# Reading substitutions at an antibody–antitoxin interface

The surface this binder covers combines helices and loops, with hydrophobic side chains lying among charged ones. It belongs to an MbcA/ParS/Xre antitoxin family protein from Thioalkalivibrio, and the binder is an antibody Fv.

Target sequence: MAEQNEIEVRVARIREKAAVIFEDPEKAEHWMRARNRVLEAAPIDLLDSDEGAEMVETVLHRIEHGVFS

Starting design: VH: QVQLVQSGAEVKKPGSSVKVSCKASGGTSRNLIISWVRQAPGQGLEWMGGIVVRYGTTNYAQKFQGRVTITADESTSTAYMELSSLRSEDTAVYYCARARIRFSEYTNEIGYTIDIWGQGTTVTVSS VL: QSALTQPASVSASPGQSITISCTGTSSDVGYGGFVSWYQQHPGKAPKLLIFDVSKRPSGVSHRFSGSKSGNTASLTISGLQAEDEADYYCASLGSDKKLVFGTGTKVTVL

Here is the predicted structure of the unmutated complex.
């Protein structure tokens, strides 16, 4: 219950960050669900663990800095 | 509605440098990317490079590597392009342009697209 | 670093359709989905017409459409009008994340 609620909050936060970066909520959702080459998984599928969430955050950070991978 | 306002026209001698400014206003995002594109008289558009204003990350066209320096001041939402060792062939209109970060669901790749252009700055290089 | 190849000029009568080609390589036009098109009237800054190969920004007429096949992108202008007389440039983001513009096409409305 609490762990699932934490995952839901994390997913919402990451989705919002992506929507801000892409300035397009629909593109952000597609990004969340598409297999990412660096992550070797869809971002959304990694958010159920702290380690996976950190990997997703690092990819978003690289995108913001103009390091497109 | 973002607007890009550039500094005024310049007349320069060969061998000198020029620095053009580009100020973004009207609701700029944290991911402001400014590209520089020039157009010589009667010629096409030529990408020179760009900068992620918040982080200072630059990317230059190979042709201009070593002569162009692009910088930014995040606090004023202003980017600058400096072109050194000017020649008559550098006579052109210099545009700044805002780019947006894009995601392609067809390739799962990240990229960017220019969508808003400044008014242009004429730089004339004559002896 | 080479500009994308476009025809130098295209002309047609009002109401007709034209297609402008933009040919690059597997490293740019053929690489990704980031092809855009710009319209430029004399003495004016370019204006975005098409992004992401085929998408129109708000306020751009449905008469403009874009597509891509292999290393060639295309802009189609249907129902040609006098105000469409302008220069048109494609642009593509390469695999090296550098932009390259096409050589430009002058459209003349007869």
């Amino acid at each position: 219950m609490a762990e699932q609620n934490e995952i839901e909050v994390r997913v919402a936060r990451i989705r919002e960050k992506a929507a801000v970066i892409f300035e397009d909520p629909e593109k952000a959702e597609h990004w969340m669900r598409a297999r990412n080459r660096v992550l070797e998984a869809a971002p959304i599928d990694l958010l159920d663990s702290d380690e996976g969430a950190e990997m997703v955050e690092t990819v978003l950070h690289r995108i913001e800095h103009g390091v497109f991978s | 509605q973002v607007q890009l306002v550039q500094s005024g026209a310049e007349v320069k001698k060969p061998g000198s440098s020029v620095k053009v400014s580009c100020k973004a206003s009207g609701g700029t995002s944290r991911n402001l990317i400014i590209s520089w594109v020039r157009q010589a008289p009667g010629q096409g558009l030529e990408w020179m490079g760009g900068i992620v204003v918040r982080y200072g990350t630059t990317n230059y066209a190979q042709k201009f590597q070593g002569r162009v320096t692009i910088t930014a001041d995040e606090s004023t939402s202003t980017a600058y392009m400096e072109l050194s060792s000017l020649r008559s062939e550098d006579t052109a209109v210099y545009y700044c342009a805002r780019a947006r970060i894009r995601f392609s669901e067809y390739t799962n790749e990240i990229g960017y697209t220019i969508d808003i252009w400044g008014q242009g700055t004429t730089v004339t290089v004559s002896s | 670093q080479s500009a994308l190849t476009q025809p130098a000029s295209v002309s047609a009568s009002p109401g007709q359709s034209i297609t402008i080609s933009c040919t690059g390589t597997s490293s740019d036009v053929g690489y990704g989905g980031f092809v855009s098109w710009y319209q430029q009237h004399p003495g004016k800054a370019p204006k975005l017409l098409i992004f992401d190969v085929s998408k129109r920004p708000s306020g751009v007429s449905h008469r403009f459409s874009g597509s891509k096949s292999g290393n060639t992108a295309s802009l189609t202008i249907s129902g040609l009008q006098a105000e469409d007389e302008a220069d048109y440039y494609c642009a593509s983001l390469g695999s090296d994340k550098k932009l390259v513009f096409g050589t430009g096409t002058k459209v003349t409305v007869l």

All structures and binding effects here are computed, not measured at the bench. H: and L: mark the binder's heavy and light chains, while unprefixed residues, such as histidine H30, are the target's. Numbering runs sequentially along each chain and follows no antibody scheme.

At the start, CDR-H3 lies across I21, F22, H30, W31, I63 and F68, while CDR-H1 reaches E23 and E64, CDR-H2 meets E64 and H65, and CDR-L2 faces K27. Each step modifies the incumbent, the best design so far, and is judged against it.

## Step 1

Problem: Do H:Y55V and H:I101D improve predicted binding?

Solution: No, they make it far worse. In the incumbent, H:Y55 in CDR-H2 rests against E64 and H65, and H:I101 in CDR-H3 against I21, F22, I63 and F68. The variant cannot be placed reliably. Burying a charge among those hydrophobic residues is probably costly, but the two substitutions are not separated here.

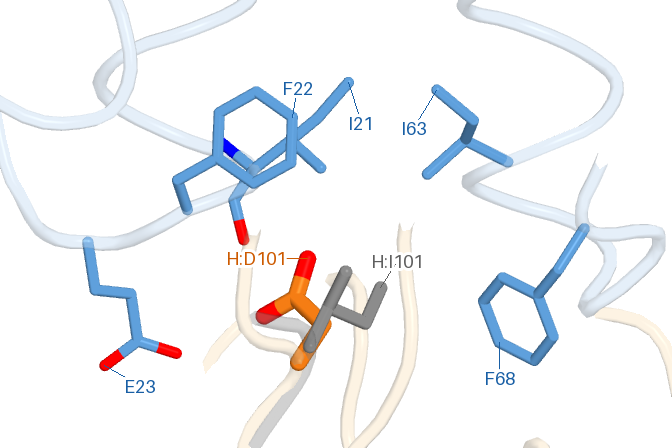
H:I101D overlaid on the incumbent's pose near I21, F22, E23, I63 and F68, with the old side chain gray, the new one orange and target residues blue. The close-ups each come from a single predicted structure, whose polar contacts are dashed; the text counts only contacts that most of the models share.

## Step 2

Problem: Tell me whether H:S29D affects binding.

Solution: It seems to: predicted binding weakens sharply. H:S29 in CDR-H1 hydrogen-bonds to E23. Aspartate would put one negative charge beside another, though with no dependable pose, repulsion remains an inference.

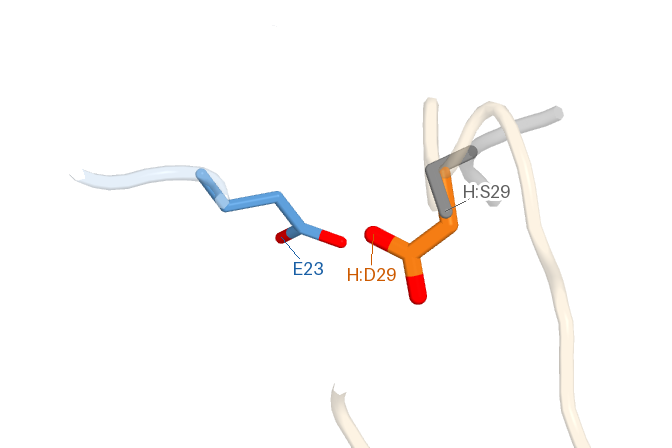
H:S29D beside E23, overlaid on the incumbent's pose.

## Step 3

Problem: True or false: with H:Y55T and H:I101M, the design is no longer expected to bind as well as the incumbent.

Solution: True, and by a wide margin. The pair replaces the ring against E64 and H65 and the branched side chain in the hydrophobic patch. No trustworthy pose emerges to show what the replacements touch.

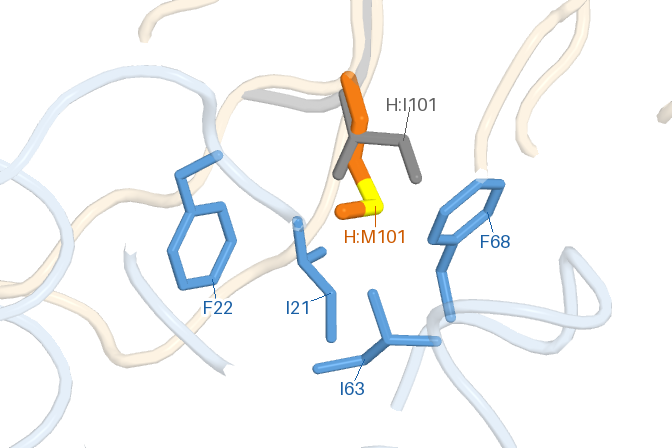
H:I101M overlaid on the incumbent's pose, with I21, F22, I63 and F68.

## Step 4

Problem: True or false: H:R102N weakens predicted binding.

Solution: False, the design is predicted to bind more strongly. H:R102 in CDR-H3 only grazes F22 and D24, whereas asparagine hydrogen-bonds to K27. H:N31 also gains contact with I21. A small neutral amide plausibly suits the nearby lysine better than another positive charge does. H:R102N is carried forward in the new incumbent.

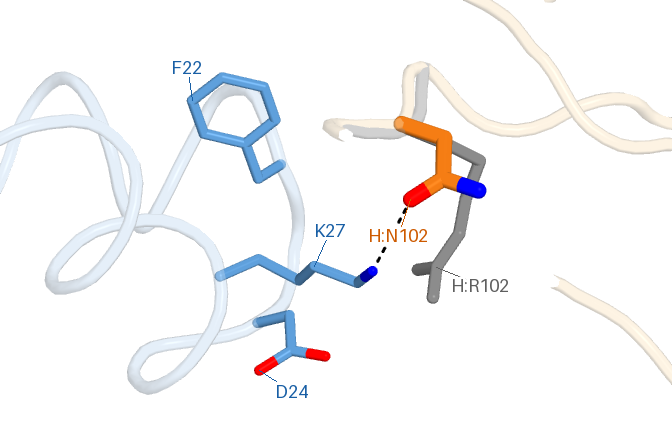
H:R102N with F22, D24 and K27.

## Step 5

Problem: How do H:Y55N and H:F103V affect recognition of the target?

Solution: Modelled recognition suffers greatly. H:F103 in CDR-H3 nestles against F22, H30, W31 and A34 and makes a backbone hydrogen bond to K27; valine only rests against F22 and K27. H:N55 scarcely reaches E64 and H65, and H:I101 loses I21 and F22. Either missing ring could be responsible.

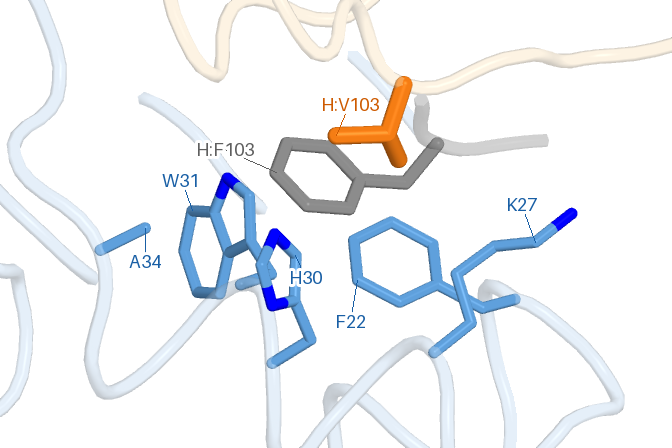
H:F103V with F22, K27, H30, W31 and A34.

## Step 6

Problem: Does H:Y55T alone improve predicted binding?

Solution: No, it makes it much worse. Threonine touches H65 and hydrogen-bonds to its backbone, but gives up tyrosine's packing against E64. H:I101 also loses I21 and F22. The new polar bond apparently cannot replace a broad aromatic face.

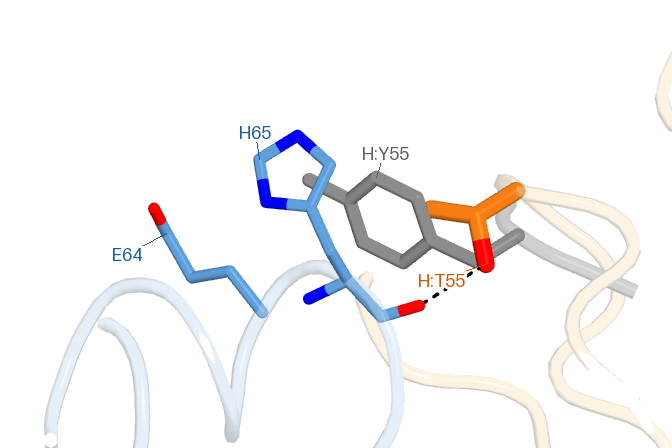
H:Y55T with E64 and H65.

## Step 7

Problem: Tell me whether L:D52E affects binding.

Solution: It seems to: computed binding weakens. Both acids form a salt bridge from CDR-L2 to K27, so that contact does not explain the result. The longer side chain may shift the fit, since H:I101 trades I21 and F22 for F68.

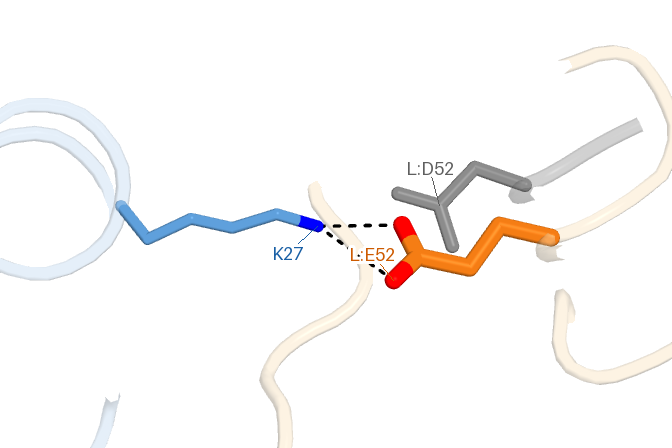
L:D52E with K27.

## Step 8

Problem: True or false: with H:I110M, predicted binding falls short of the incumbent's.

Solution: True, it falls far short. H:I110 in CDR-H3 contacts F22, I63 and F68, while methionine contacts I63 and V67. H:I101 again loses I21 and F22. A longer, unbranched side chain may disturb the packing that these two binder residues share.

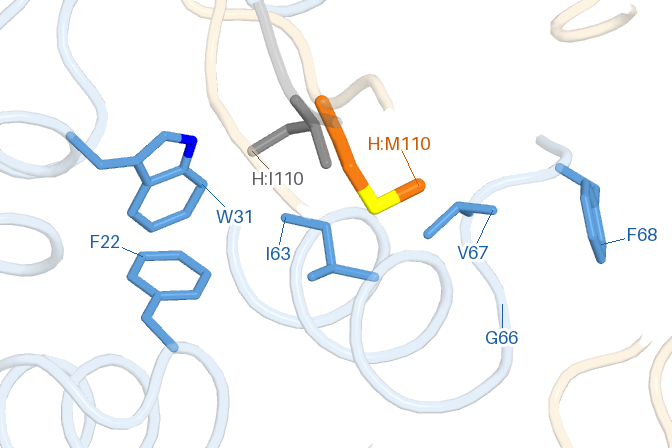
H:I110M with F22, W31, I63, G66, V67 and F68.

## Step 9

Problem: True or false: H:I101M alone weakens predicted binding.

Solution: True, it becomes much weaker. Isoleucine spans I21, F22 and I63, but methionine keeps only I63. H:F103 also loses its F22 contact and its backbone bond to K27. Both side chains are hydrophobic, so shape appears to matter.

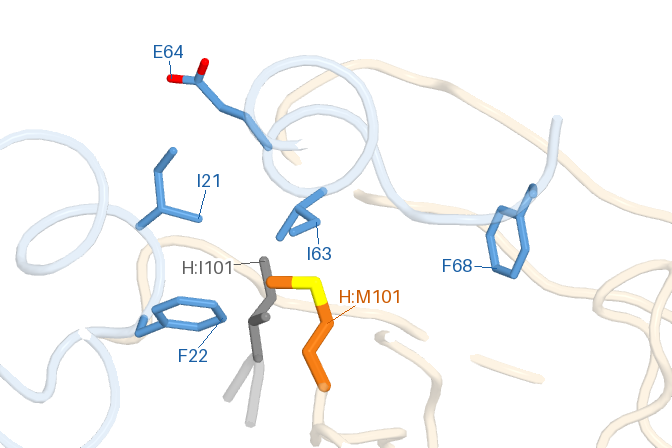
H:I101M with I21, F22, I63, E64 and F68.

## Step 10

Problem: Can you help me understand the effect of H:N102Y on recognition?

Solution: Predicted recognition suffers badly. The asparagine that hydrogen-bonds to K27 is gone, and the variant's placement is uncertain. A bulky ring may fit poorly here, but no contacts are available to confirm it.

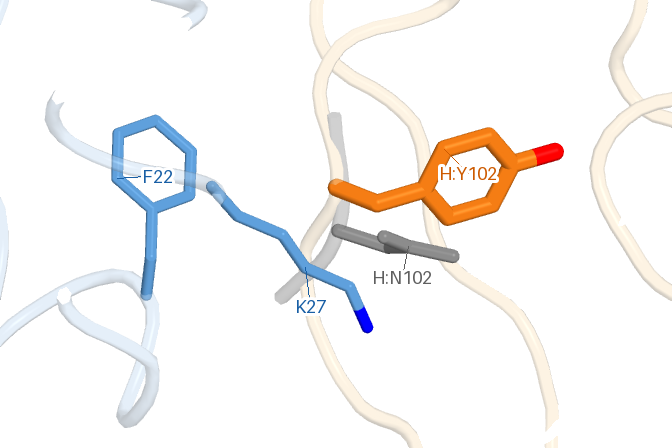
H:N102Y overlaid on the incumbent's pose, with F22 and K27.

## Step 11

Problem: Does H:I101L improve modelled binding?

Solution: No, it makes it far worse. Leucine touches V67 in place of I21, F22 and I63, and H:F103 loses A34 and its backbone bond to K27. Leucine and isoleucine are isomers, which suggests that the patch is sensitive to where the side chain branches.

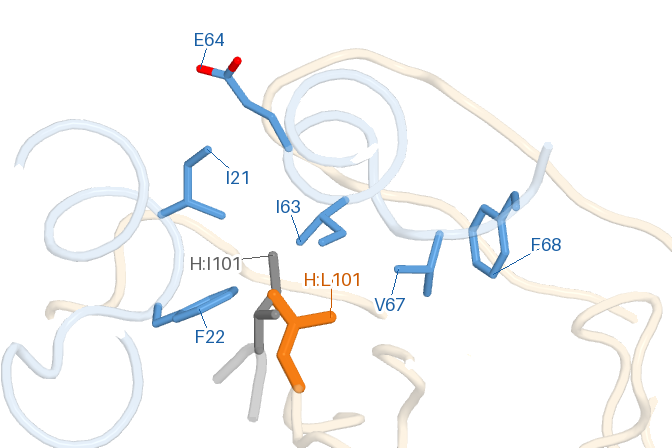
H:I101L with I21, F22, I63, E64, V67 and F68.

## Step 12

Problem: Tell me whether H:N102W affects binding.

Solution: It seems to: predicted binding drops steeply. Tryptophan leans against K27 without asparagine's hydrogen bond. Its neighbours lose contacts too, H:I101 with I21 and H:F103 with F22, as though the large ring displaces the loop.

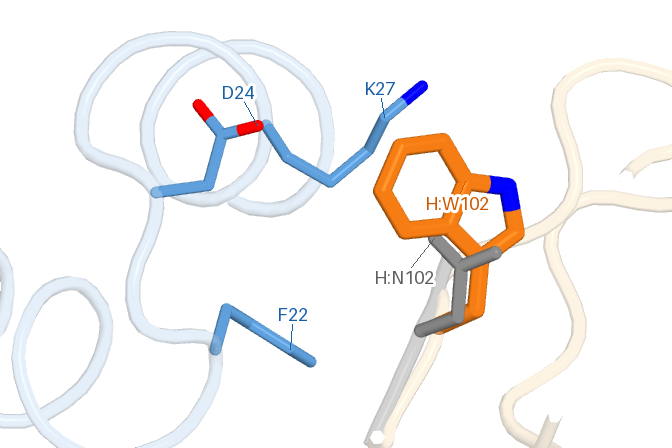
H:N102W with F22, D24 and K27.

## Step 13

Problem: True or false: with H:R98S, the design is no longer expected to bind as well as the incumbent.

Solution: True, it is expected to bind far less well. H:R98, at the base of CDR-H3, forms a salt bridge with E23 in the incumbent, while serine makes no lasting target contact. H:N102 and H:F103 both lose their hydrogen bonds to K27, so the arginine may also support the loop's shape.

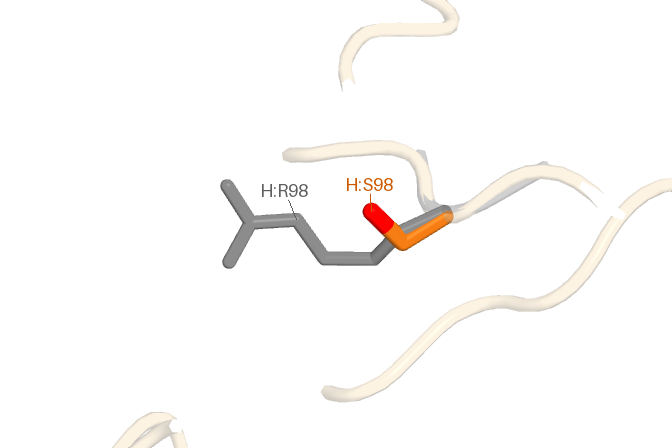
H:R98S, with the incumbent overlaid on the variant's pose and no target residue near enough to draw.

## Step 14

Problem: True or false: H:R100I with H:F103L weakens predicted binding.

Solution: True, it becomes much weaker. H:R100 in CDR-H3 lies against E23 and forms a salt bridge with it, whereas isoleucine finds no consistent partner. H:L103 touches K27 and W31 but lacks phenylalanine's contacts with F22, H30 and A34. Lost charge pairing and lost aromatic packing may both contribute.

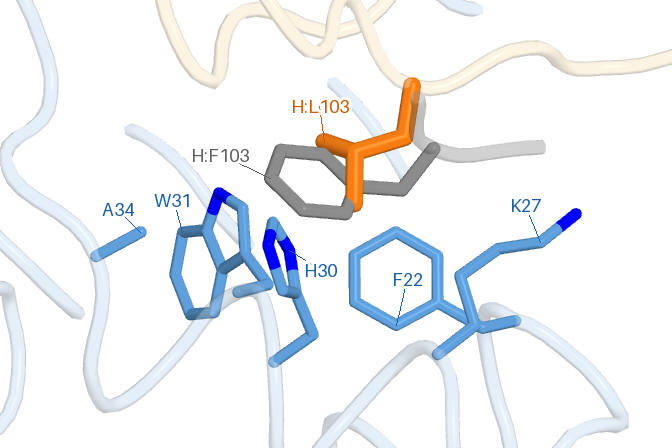
H:F103L with F22, K27, H30, W31 and A34.

## Step 15

Problem: What do H:Y55W and H:I110V do to recognition?

Solution: Predicted recognition improves. Tryptophan covers H61 and H65, where tyrosine covers E64 and H65, and H:N31 moves from I21 to E64. Valine gives up F68 but keeps F22 and I63. The larger ring may suit the two histidines while valine preserves branching next to the backbone, but neither can be credited alone. Both join H:R102N in the new incumbent.

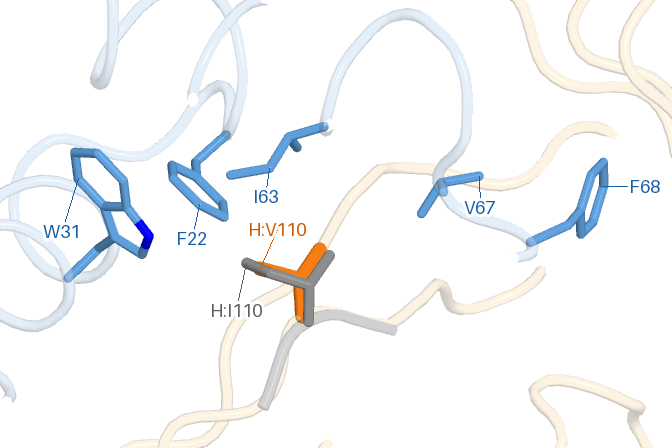
H:I110V with F22, W31, I63, V67 and F68.

## Step 16

Problem: Does H:N102R improve predicted binding?

Solution: No, it makes it worse. Restoring arginine replaces the hydrogen bond to K27 with a positive charge near that lysine, and H:F103 loses its backbone bond there. H:E105 gains a salt bridge to K27, apparently too little to offset the likely repulsion.

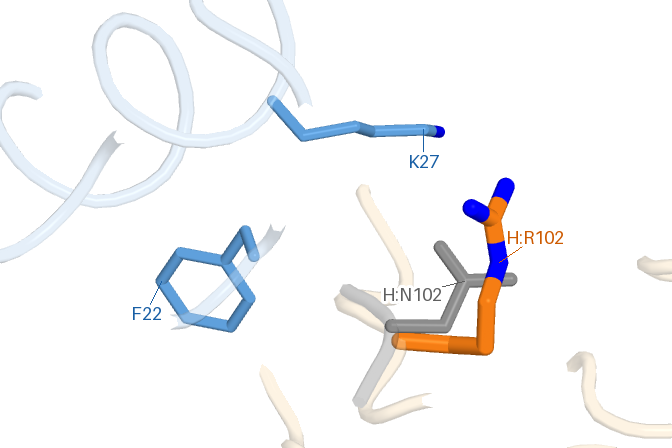
H:N102R with F22 and K27.

## Step 17

Problem: Tell me whether H:I101Y affects binding.

Solution: It seems to: computed binding weakens greatly. Tyrosine keeps I63 and V67 and hydrogen-bonds to the I63 backbone, but loses I21 and F22. The H:R100 salt bridge to E23 and the H:N102 bond to K27 also disappear, suggesting that the ring is too large for this site.

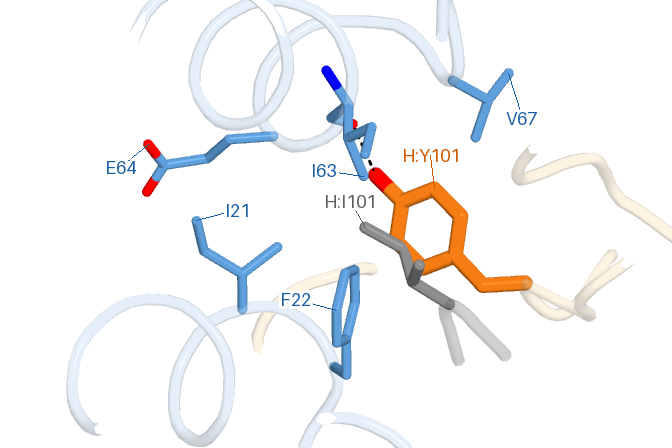
H:I101Y with I21, F22, I63, E64 and V67.

## What this target wants from a binder

The best design comes from step 15 and carries H:Y55W, H:R102N and H:I110V. It is predicted to bind far better than the start, with moderate confidence in the modelled interface.

Final design: VH: QVQLVQSGAEVKKPGSSVKVSCKASGGTSRNLIISWVRQAPGQGLEWMGGIVVRWGTTNYAQKFQGRVTITADESTSTAYMELSSLRSEDTAVYYCARARINFSEYTNEVGYTIDIWGQGTTVTVSS VL: QSALTQPASVSASPGQSITISCTGTSSDVGYGGFVSWYQQHPGKAPKLLIFDVSKRPSGVSHRFSGSKSGNTASLTISGLQAEDEADYYCASLGSDKKLVFGTGTKVTVL

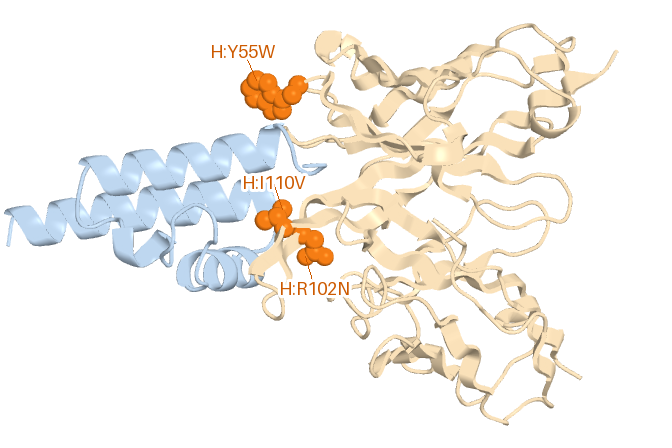
The final complex, with the target pale blue, the binder pale orange, and H:Y55W, H:R102N and H:I110V as orange spheres.

The predictions favor a closely fitted hydrophobic centre from CDR-H3. That means isoleucine at H:101 against I21, F22 and I63, phenylalanine at H:103 against F22, H30, W31 and A34, and a beta-branched valine or isoleucine at H:110. In CDR-H2, they favor a large aromatic at H:55 beside H65.

Around that centre, they favor polar partners matched to the target's charges. E23 is met by serine at H:29 and arginine at H:100, with arginine also retained at H:98. K27 is met by asparagine at H:102 and aspartate at L:52.

They argue against placing like charges near E23 or K27, adding bulk at H:102, and removing the aromatic rings. Even conservative swaps, such as leucine at H:101 or methionine at H:101 or H:110, are predicted to be costly, and each of those gives up contact with F22.